Mutations in a minibinder against a nucleoside triphosphate pyrophosphatase

The binder covers a loop and the adjoining helix of a nucleoside triphosphate pyrophosphatase from Pseudomonadota. The loop offers backbone groups for hydrogen bonding and a nonpolar leucine and proline, while the helix presents alanines amid longer, mostly charged side chains. All structures and binding changes described here come from computation, not from experiment.

Target sequence: MLILASASSHRAELLERLRLPFQVRPADVAEKALPREPPVDMAKRLAEAKALAVHRLIPGAVIIGSDQVATLDGELVRKPGGRAAARRQLEAASGRLVQFDTAVCVCAPDGSIQLENVPFRVQFRELSAPGIEAYLDQEQPYDCAGSFRAEGLGIVLFERLEGDDPTALIGLPLIALSRMLRRIGYPLPD

Starting binder sequence (85 residues): MSLERLFSDEESMEELLEIALEIARRRFGGGLFDEDALYAQLRAFYNYLRKYRDEFSAEERAELFAEAFEIIIEEFKEKRREREQ

Here is the predicted structure of the unmutated complex.
């Protein structure tokens, strides 16, 4: 049995693309940064923690955990929660490079784990104040770190996308995940 | 268990994690937090400290783990208060 340890509808939609049956079982883990932990290692820790938490409950299953952090000049960019904060995030990102680090963990029934980080970078265009307001009016991206949805209208804000796997930007790195699942015997096309 | 053995192998990991869980049970009772979630988070951070043991002294790793324990526990307490309001 395959289980996605995430409440994220975006991750579930992405996982459906692999055409394997799976169940969703969210893990309630603490999400604060820990001491001396870089953002990329935070994403990896949280992906691992989500998978391990569900594994302890259902040890016979294969568990997928994932987590994503966004950074601007090395500083965490959080979900804005509201329009004023979203405006500030887009103003800060204007003309700059935002990095997303998306970690994915596969925990096998025997408790062994595979863990990978997949970076992806978004180069923003220089954004005008009216352009930001128009984007926020149309998309209302207040539950998204960085205040945009790349799979939606957010694409119009970018100058360039840099990375190996655009599904990582959305929230679940399917290229890495498919490799991890093949290693433990899932019948994905090789 | 000496500081140098800490973060060295699976047995020392399980020993430390069980001590941490027992401390949490004594301080807060079994209903305050999900033990499986606490275990998983501490194990994941333990693995992080072990992977980077060349960057941290044995004393630093022990201090960071103890600090992480307190941060995680405090967040569970905050989440419980929010759900009860």
């Amino acid at each position: 049995m395959l289980i996605l340890a995430s409440a994220s509808s975006h991750r579930a939609e992405l996982l459906e693309r692999l055409r394997l049956p799976f169940q969703v079982r969210p893990a309630d883990v603490a999400e604060k940064a820990l001491p001396r932990e870089p953002p990329v290692d935070m994403a990896k820790r949280l992906a691992e923690a989500k998978a391990l938490a569900v594994h302890r409950l259902i040890p016979g299953a294969v568990i997928i955990g994932s987590d994503q952090v966004a950074t601007l000049d090395g500083e965490l960019v959080r979900k804005p929660g509201g329009r004023a904060a979203a405006r500030r995030q887009l103003e800060a990102a204007s003309g700059r490079l935002v990095q997303f680090d998306t970690a994915v963990c596969v925990c096998a029934p025997d408790g062994s784990i595979q863990l990978e980080n997949v970076p992806f970078r978004v180069q923003f265009r220089e954004l005008s104040a009216p352009g930001i307001e128009a984007y926020l009016d149309q998309e209302q991206p207040y539950d998204c770190a960085g205040s945009f949805r790349a799979e939606g209208l957010g694409i119009v804000l970018f100058e360039r996308l840099e990375g190996d796997d655009p599904t990582a930007l959305i929230g679940l790195p399917l290229i890495a995940l498919s490799r991890m699942l093949r290693r433990i015997g899932y019948p994905l096309p090789d | 268990m000496s500081l140098e053995r800490l973060f060295s192998d699976e047995e020392s990991m399980e020993e430390l994690l069980e001590i941490a869980l027992e401390i949490a049970r004594r301080r807060f009772g079994g209903g305050l937090f999900d033990e499986d979630a606490l275990y998983a988070q501490l194990r994941a951070f333990y693995n992080y400290l072990r992977k980077y043991r060349d960057e941290f002294s044995a004393e630093e790793r022990a201090e960071l783990f103890a600090e992480a324990f307190e941060i995680i526990i405090e967040e569970f307490k905050e989440k419980r208060r929010e759900r009860e309001q």

In the starting design, binder helix 2 lies along the target helix from D41 to R56, and binder helix 3 follows the target loop from D28 to R36. Each candidate is built from and compared with the reference, meaning the best design so far.

(1) The predicted effect of D36A+F45Y on binding is favorable. Both sites lie in binder helix 2. Position 36 gives up its salt bridge to target R56, and the alanine rests against target R56 and L57. Binder Y45 still meets target L34 and R45, loses target E37, and gains a hydrogen bond to the backbone of target P35. The added hydroxyl may anchor the loop, although neither mutation is tested alone. This candidate becomes the reference.

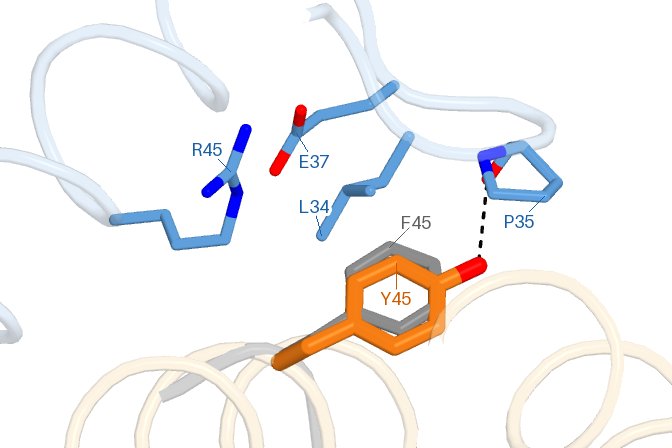
F45Y, with the old side chain in gray, the new one in orange, and target L34, P35, E37 and R45 in blue. Dashes in these pictures mark polar contacts in a single prediction; the discussion ignores those that don't recur across predictions.

(2) With A40M+E67L, the computed affinity for the target falls. In helix 2, binder A40 sits against target A49, L52 and A53, whereas methionine retains only L52. In helix 3, binder L67 touches target P35, as the glutamate does. Neighboring binder Y39 and R43 also lose contacts, suggesting that methionine holds the helices apart, though E67L may contribute. The reference stands.

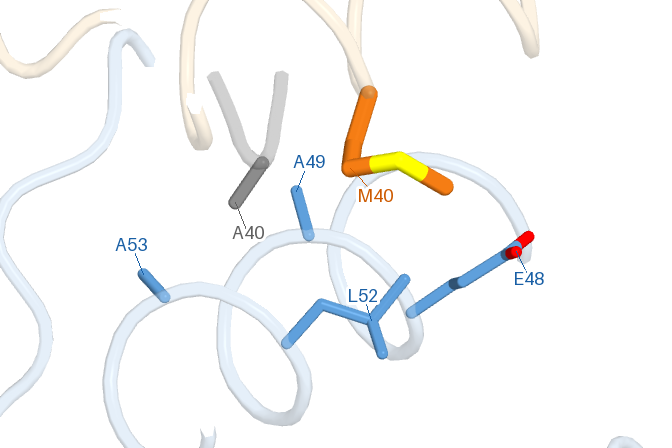
A40M beside target E48, A49, L52 and A53.

(3) All told, the A36Y+Y45L variant is predicted to bind far more weakly. Binder Y36 keeps the alanine's partners, target R56 and L57. Binder L45, however, only grazes target L34 and R45 and has no hydroxyl for the backbone of target P35. Loss of the tyrosine at 45 is the likelier cause, but the pair cannot be separated. Neither mutation is kept.

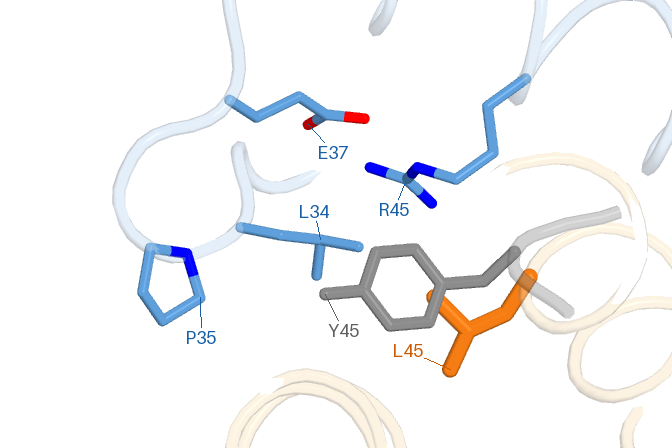
Y45L beside target L34, P35, E37 and R45.

(4) The modelled effect of Y39M+Q41D, both in helix 2, is strongly detrimental. Binder M39 stays against target R56. Binder D41 preserves the hydrogen bond to the backbone of target A30 and turns a hydrogen bond with target R45 into a salt bridge, but loses target A49. Stripping water from a carboxylate may cost more than the salt bridge returns, and removal of the ring at 39 may also matter. The candidate is discarded.

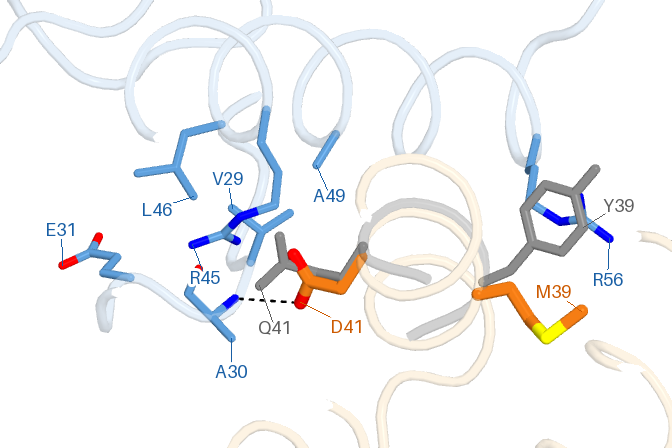
Y39M+Q41D with target residues including V29, A30, R45, A49 and R56.

(5) With A40G, the predicted affinity rises. Glycine only brushes target A49, L52 and A53, against which the alanine rests. Elsewhere, binder A37 gains contact with target V29 and binder N47 forms a hydrogen bond to target E48, while binder A36 leaves target R56. Removing the methyl group plausibly lets helix 2 settle more closely, consistent with the setback of the candidate carrying methionine here. A40G is carried into the reference.

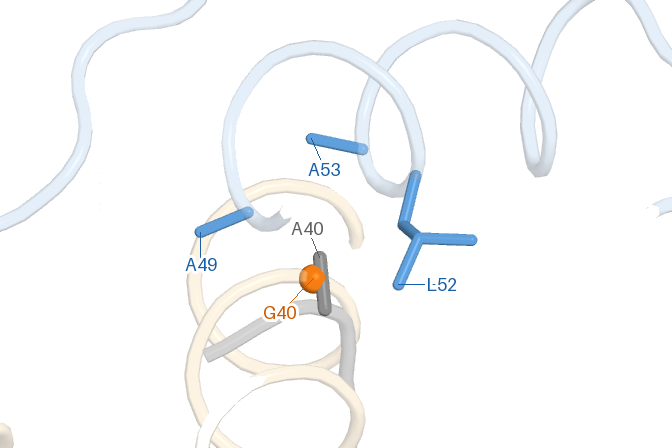
A40G opposite target A49, L52 and A53.

(6) Overall, the E82R variant is expected to bind about as well as the reference. This position lies near the end of binder helix 3, where neither glutamate nor arginine makes lasting contact with the target. The reversed charge presumably faces solvent, and it is not retained.

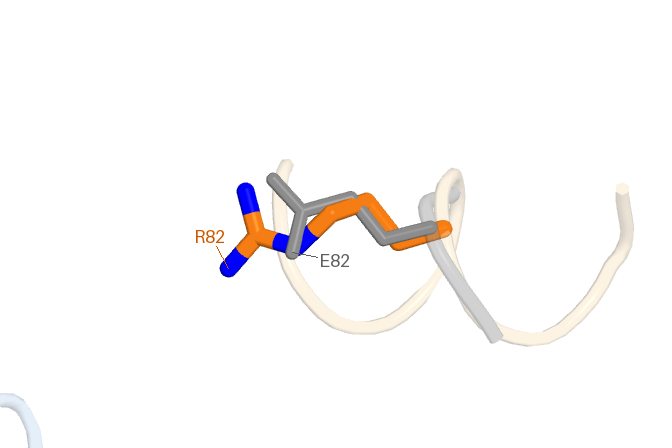
E82R, with no target residue near enough to be drawn.

(7) The computed effect of I19L is essentially neutral. The mutation exchanges similar hydrophobic side chains in binder helix 1, and neither engages the target consistently. The reference is unchanged.

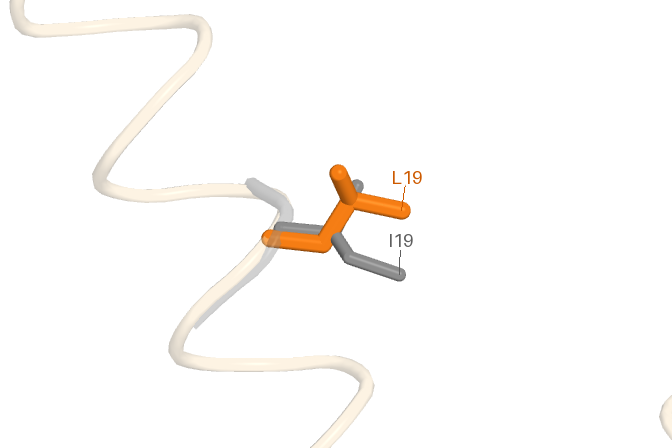
I19L, with no target residue within drawing range.

(8) With A37V, the modelled affinity stays about where it is. Valine in helix 2 touches target V29, as alanine does. Binder Y48 loses its contact with target E37 and its hydrogen bond to target D41, while binder L64 picks up target P35. The site appears to accommodate a little more bulk without profiting from it, and alanine is kept.

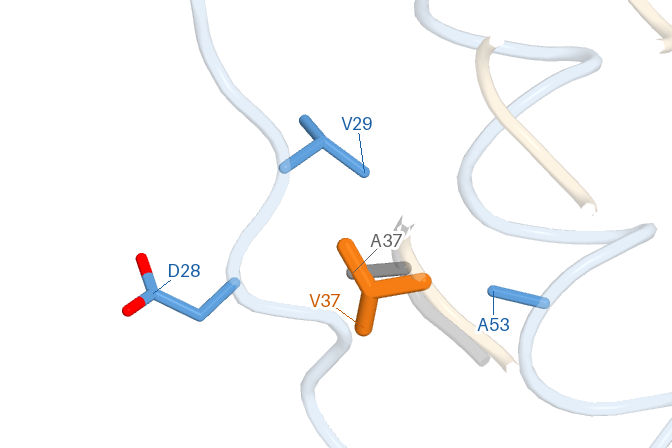
A37V near target D28, V29 and A53.

(9) On balance, the E78K variant shows no clear difference in predicted binding. In helix 3, a salt bridge to target K32 gives way to a close pairing of positive charges. Binder E75 forms its own salt bridge with that lysine, which may compensate, although it loses its hydrogen bond to the backbone of target E31. The mutation is not adopted.

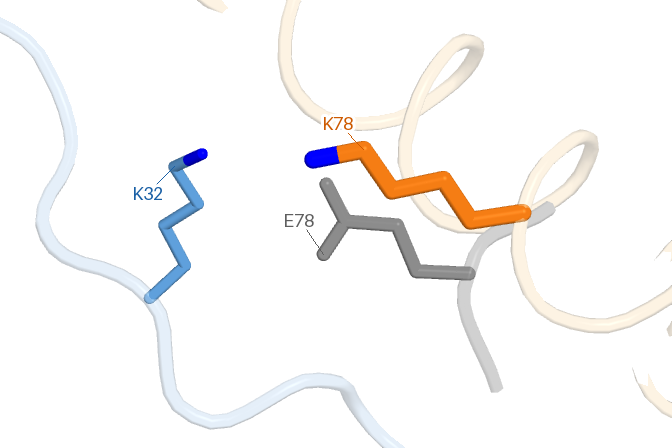
E78K next to target K32.

(10) The predicted effect of L64Y is roughly neutral. The leucine in helix 3 lies against target R36, and tyrosine adds a hydrogen bond to that residue and a contact with target P35. These additions bring no evident benefit, perhaps because water serves the arginine equally well. The reference keeps leucine.

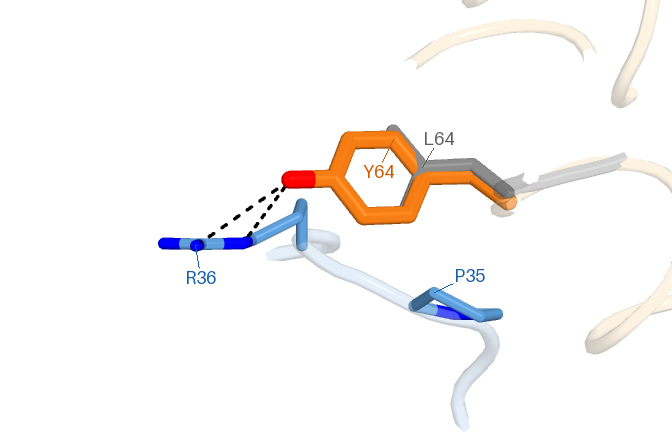
L64Y beside target P35 and R36.

(11) With Q41K, the computed affinity falls sharply. Lysine maintains contact with target V29 and the hydrogen bond to the backbone of target A30, but loses the glutamine's contact with target A49 and hydrogen bond to target R45. A long, positive side chain is probably costly in a confined space beside that arginine. Together with candidate 4, this suggests that neither charge suits the position. The reference stands.

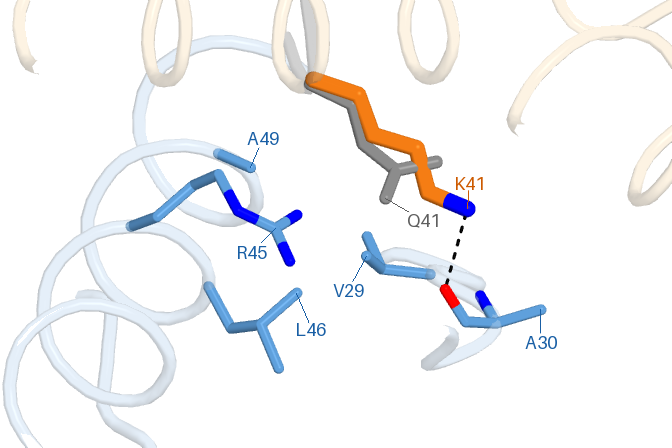
Q41K among target V29, A30, R45, L46 and A49.

(12) All told, the Q41G variant is predicted to bind more strongly. Glycine gives up the glutamine's hydrogen bonds to target A30 and R45 and its contact with target V29, and it scarcely reaches target A49. No new contact accounts for the gain. One possibility is that fitting a polar side chain here costs more than its hydrogen bonds repay, with aspartate and lysine costing more still. This candidate becomes the reference.

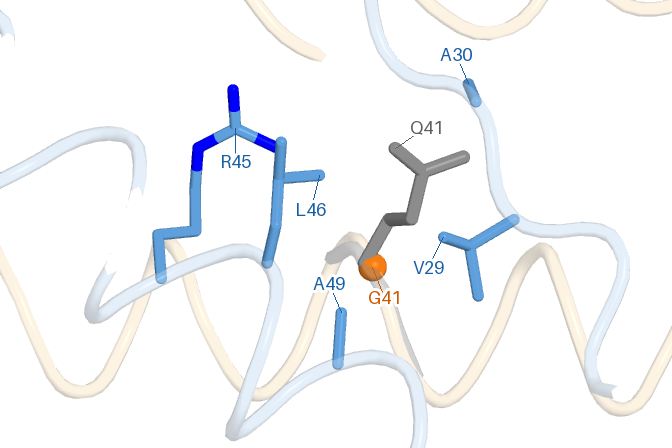
Q41G among target V29, A30, R45, L46 and A49.

(13) The modelled effect of A44F+Y45Q is highly detrimental. In helix 2, binder A44 fits against target R45, E48 and A49. Phenylalanine loses A49 and extends to target K44 and L115, and the binder shifts on the target. Binder Q45 keeps the hydrogen bond to the backbone of target P35 but no longer lies against target R45. Crowding at 44 and loss of the ring at 45 could both contribute. Neither mutation is kept.

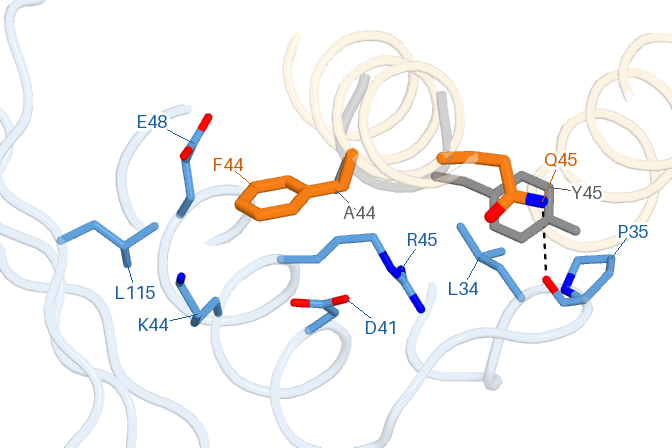
A44F+Y45Q, with the old binder overlaid on the new pose, near target L34, P35, K44, R45, E48 and L115.

(14) With A44V, the predicted affinity drops steeply. Valine touches target R45 and E48 but loses target A49. Binder Y45 also parts from target R45, and binder N47 loses its hydrogen bond to target E48. Even a small branched side chain seems to wedge the helices apart, which supports crowding as a factor in candidate 13. Alanine remains in the reference.

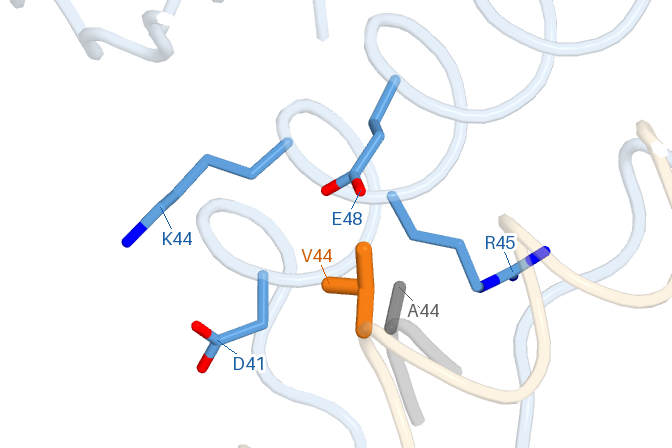
A44V, with the old binder overlaid on the new pose, near target D41, K44, R45 and E48.

(15) Taken as a whole, the I23E+Y52K variant is expected to bind much like the reference. Position 23 in binder helix 1 has no stable target contact in either form. In helix 2, binder Y52 skims target K44, whereas the lysine skims target D41. Hydrogen bonds from binder Y48 to target D41 and from binder R53 to the backbone of target R36 disappear without apparent penalty. The pair is not carried forward.

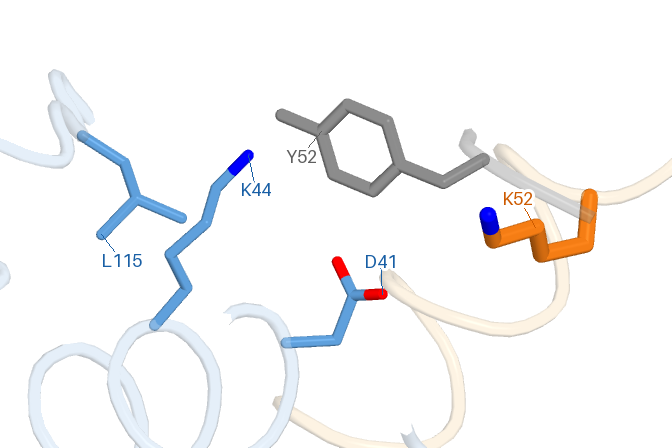
Y52K near target D41, K44 and L115.

The best design is candidate 12, which carries D36A+A40G+Q41G+F45Y. Its predicted binding is far better than that of the starting design, and its interface is modelled with confidence.

Final binder sequence: MSLERLFSDEESMEELLEIALEIARRRFGGGLFDEAALYGGLRAYYNYLRKYRDEFSAEERAELFAEAFEIIIEEFKEKRREREQ

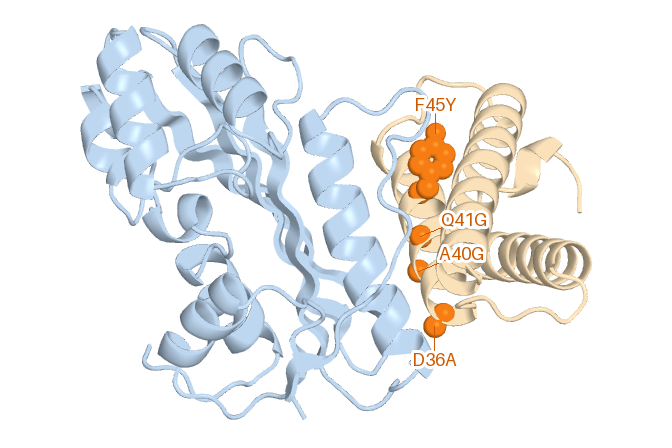
The final complex, with the target in pale blue, the binder in pale orange and the side chains that differ from the start as orange spheres.

Against this target, the predictions chiefly favor a flat face on binder helix 2, with glycine at 40 and 41 and alanine at 44, all opposite the region around target A49. Each of these preferences is supported by a single mutation. They also favor tyrosine at 45, which combines packing against target L34 and R45 with a hydrogen bond to the loop backbone, along with alanine at 36, although that evidence comes only from paired mutations.

In the model, nonpolar binder A68, I71 and I72 cover target L34, while binder Y48, E75 and K79 form hydrogen bonds to the loop backbone. These positions are never varied, so their importance is inferred from structure alone. The substitutions tried at binder positions 19, 23, 37, 52, 64, 78 and 82 make little difference. The predictions argue against anything larger than alanine at 44 and against lysine at 41 and, less conclusively, against aspartate at 41, bulk at 40 and loss of the aromatic ring at 45. On this surface, a close fit between the helices appears to be worth more than additional polar contacts.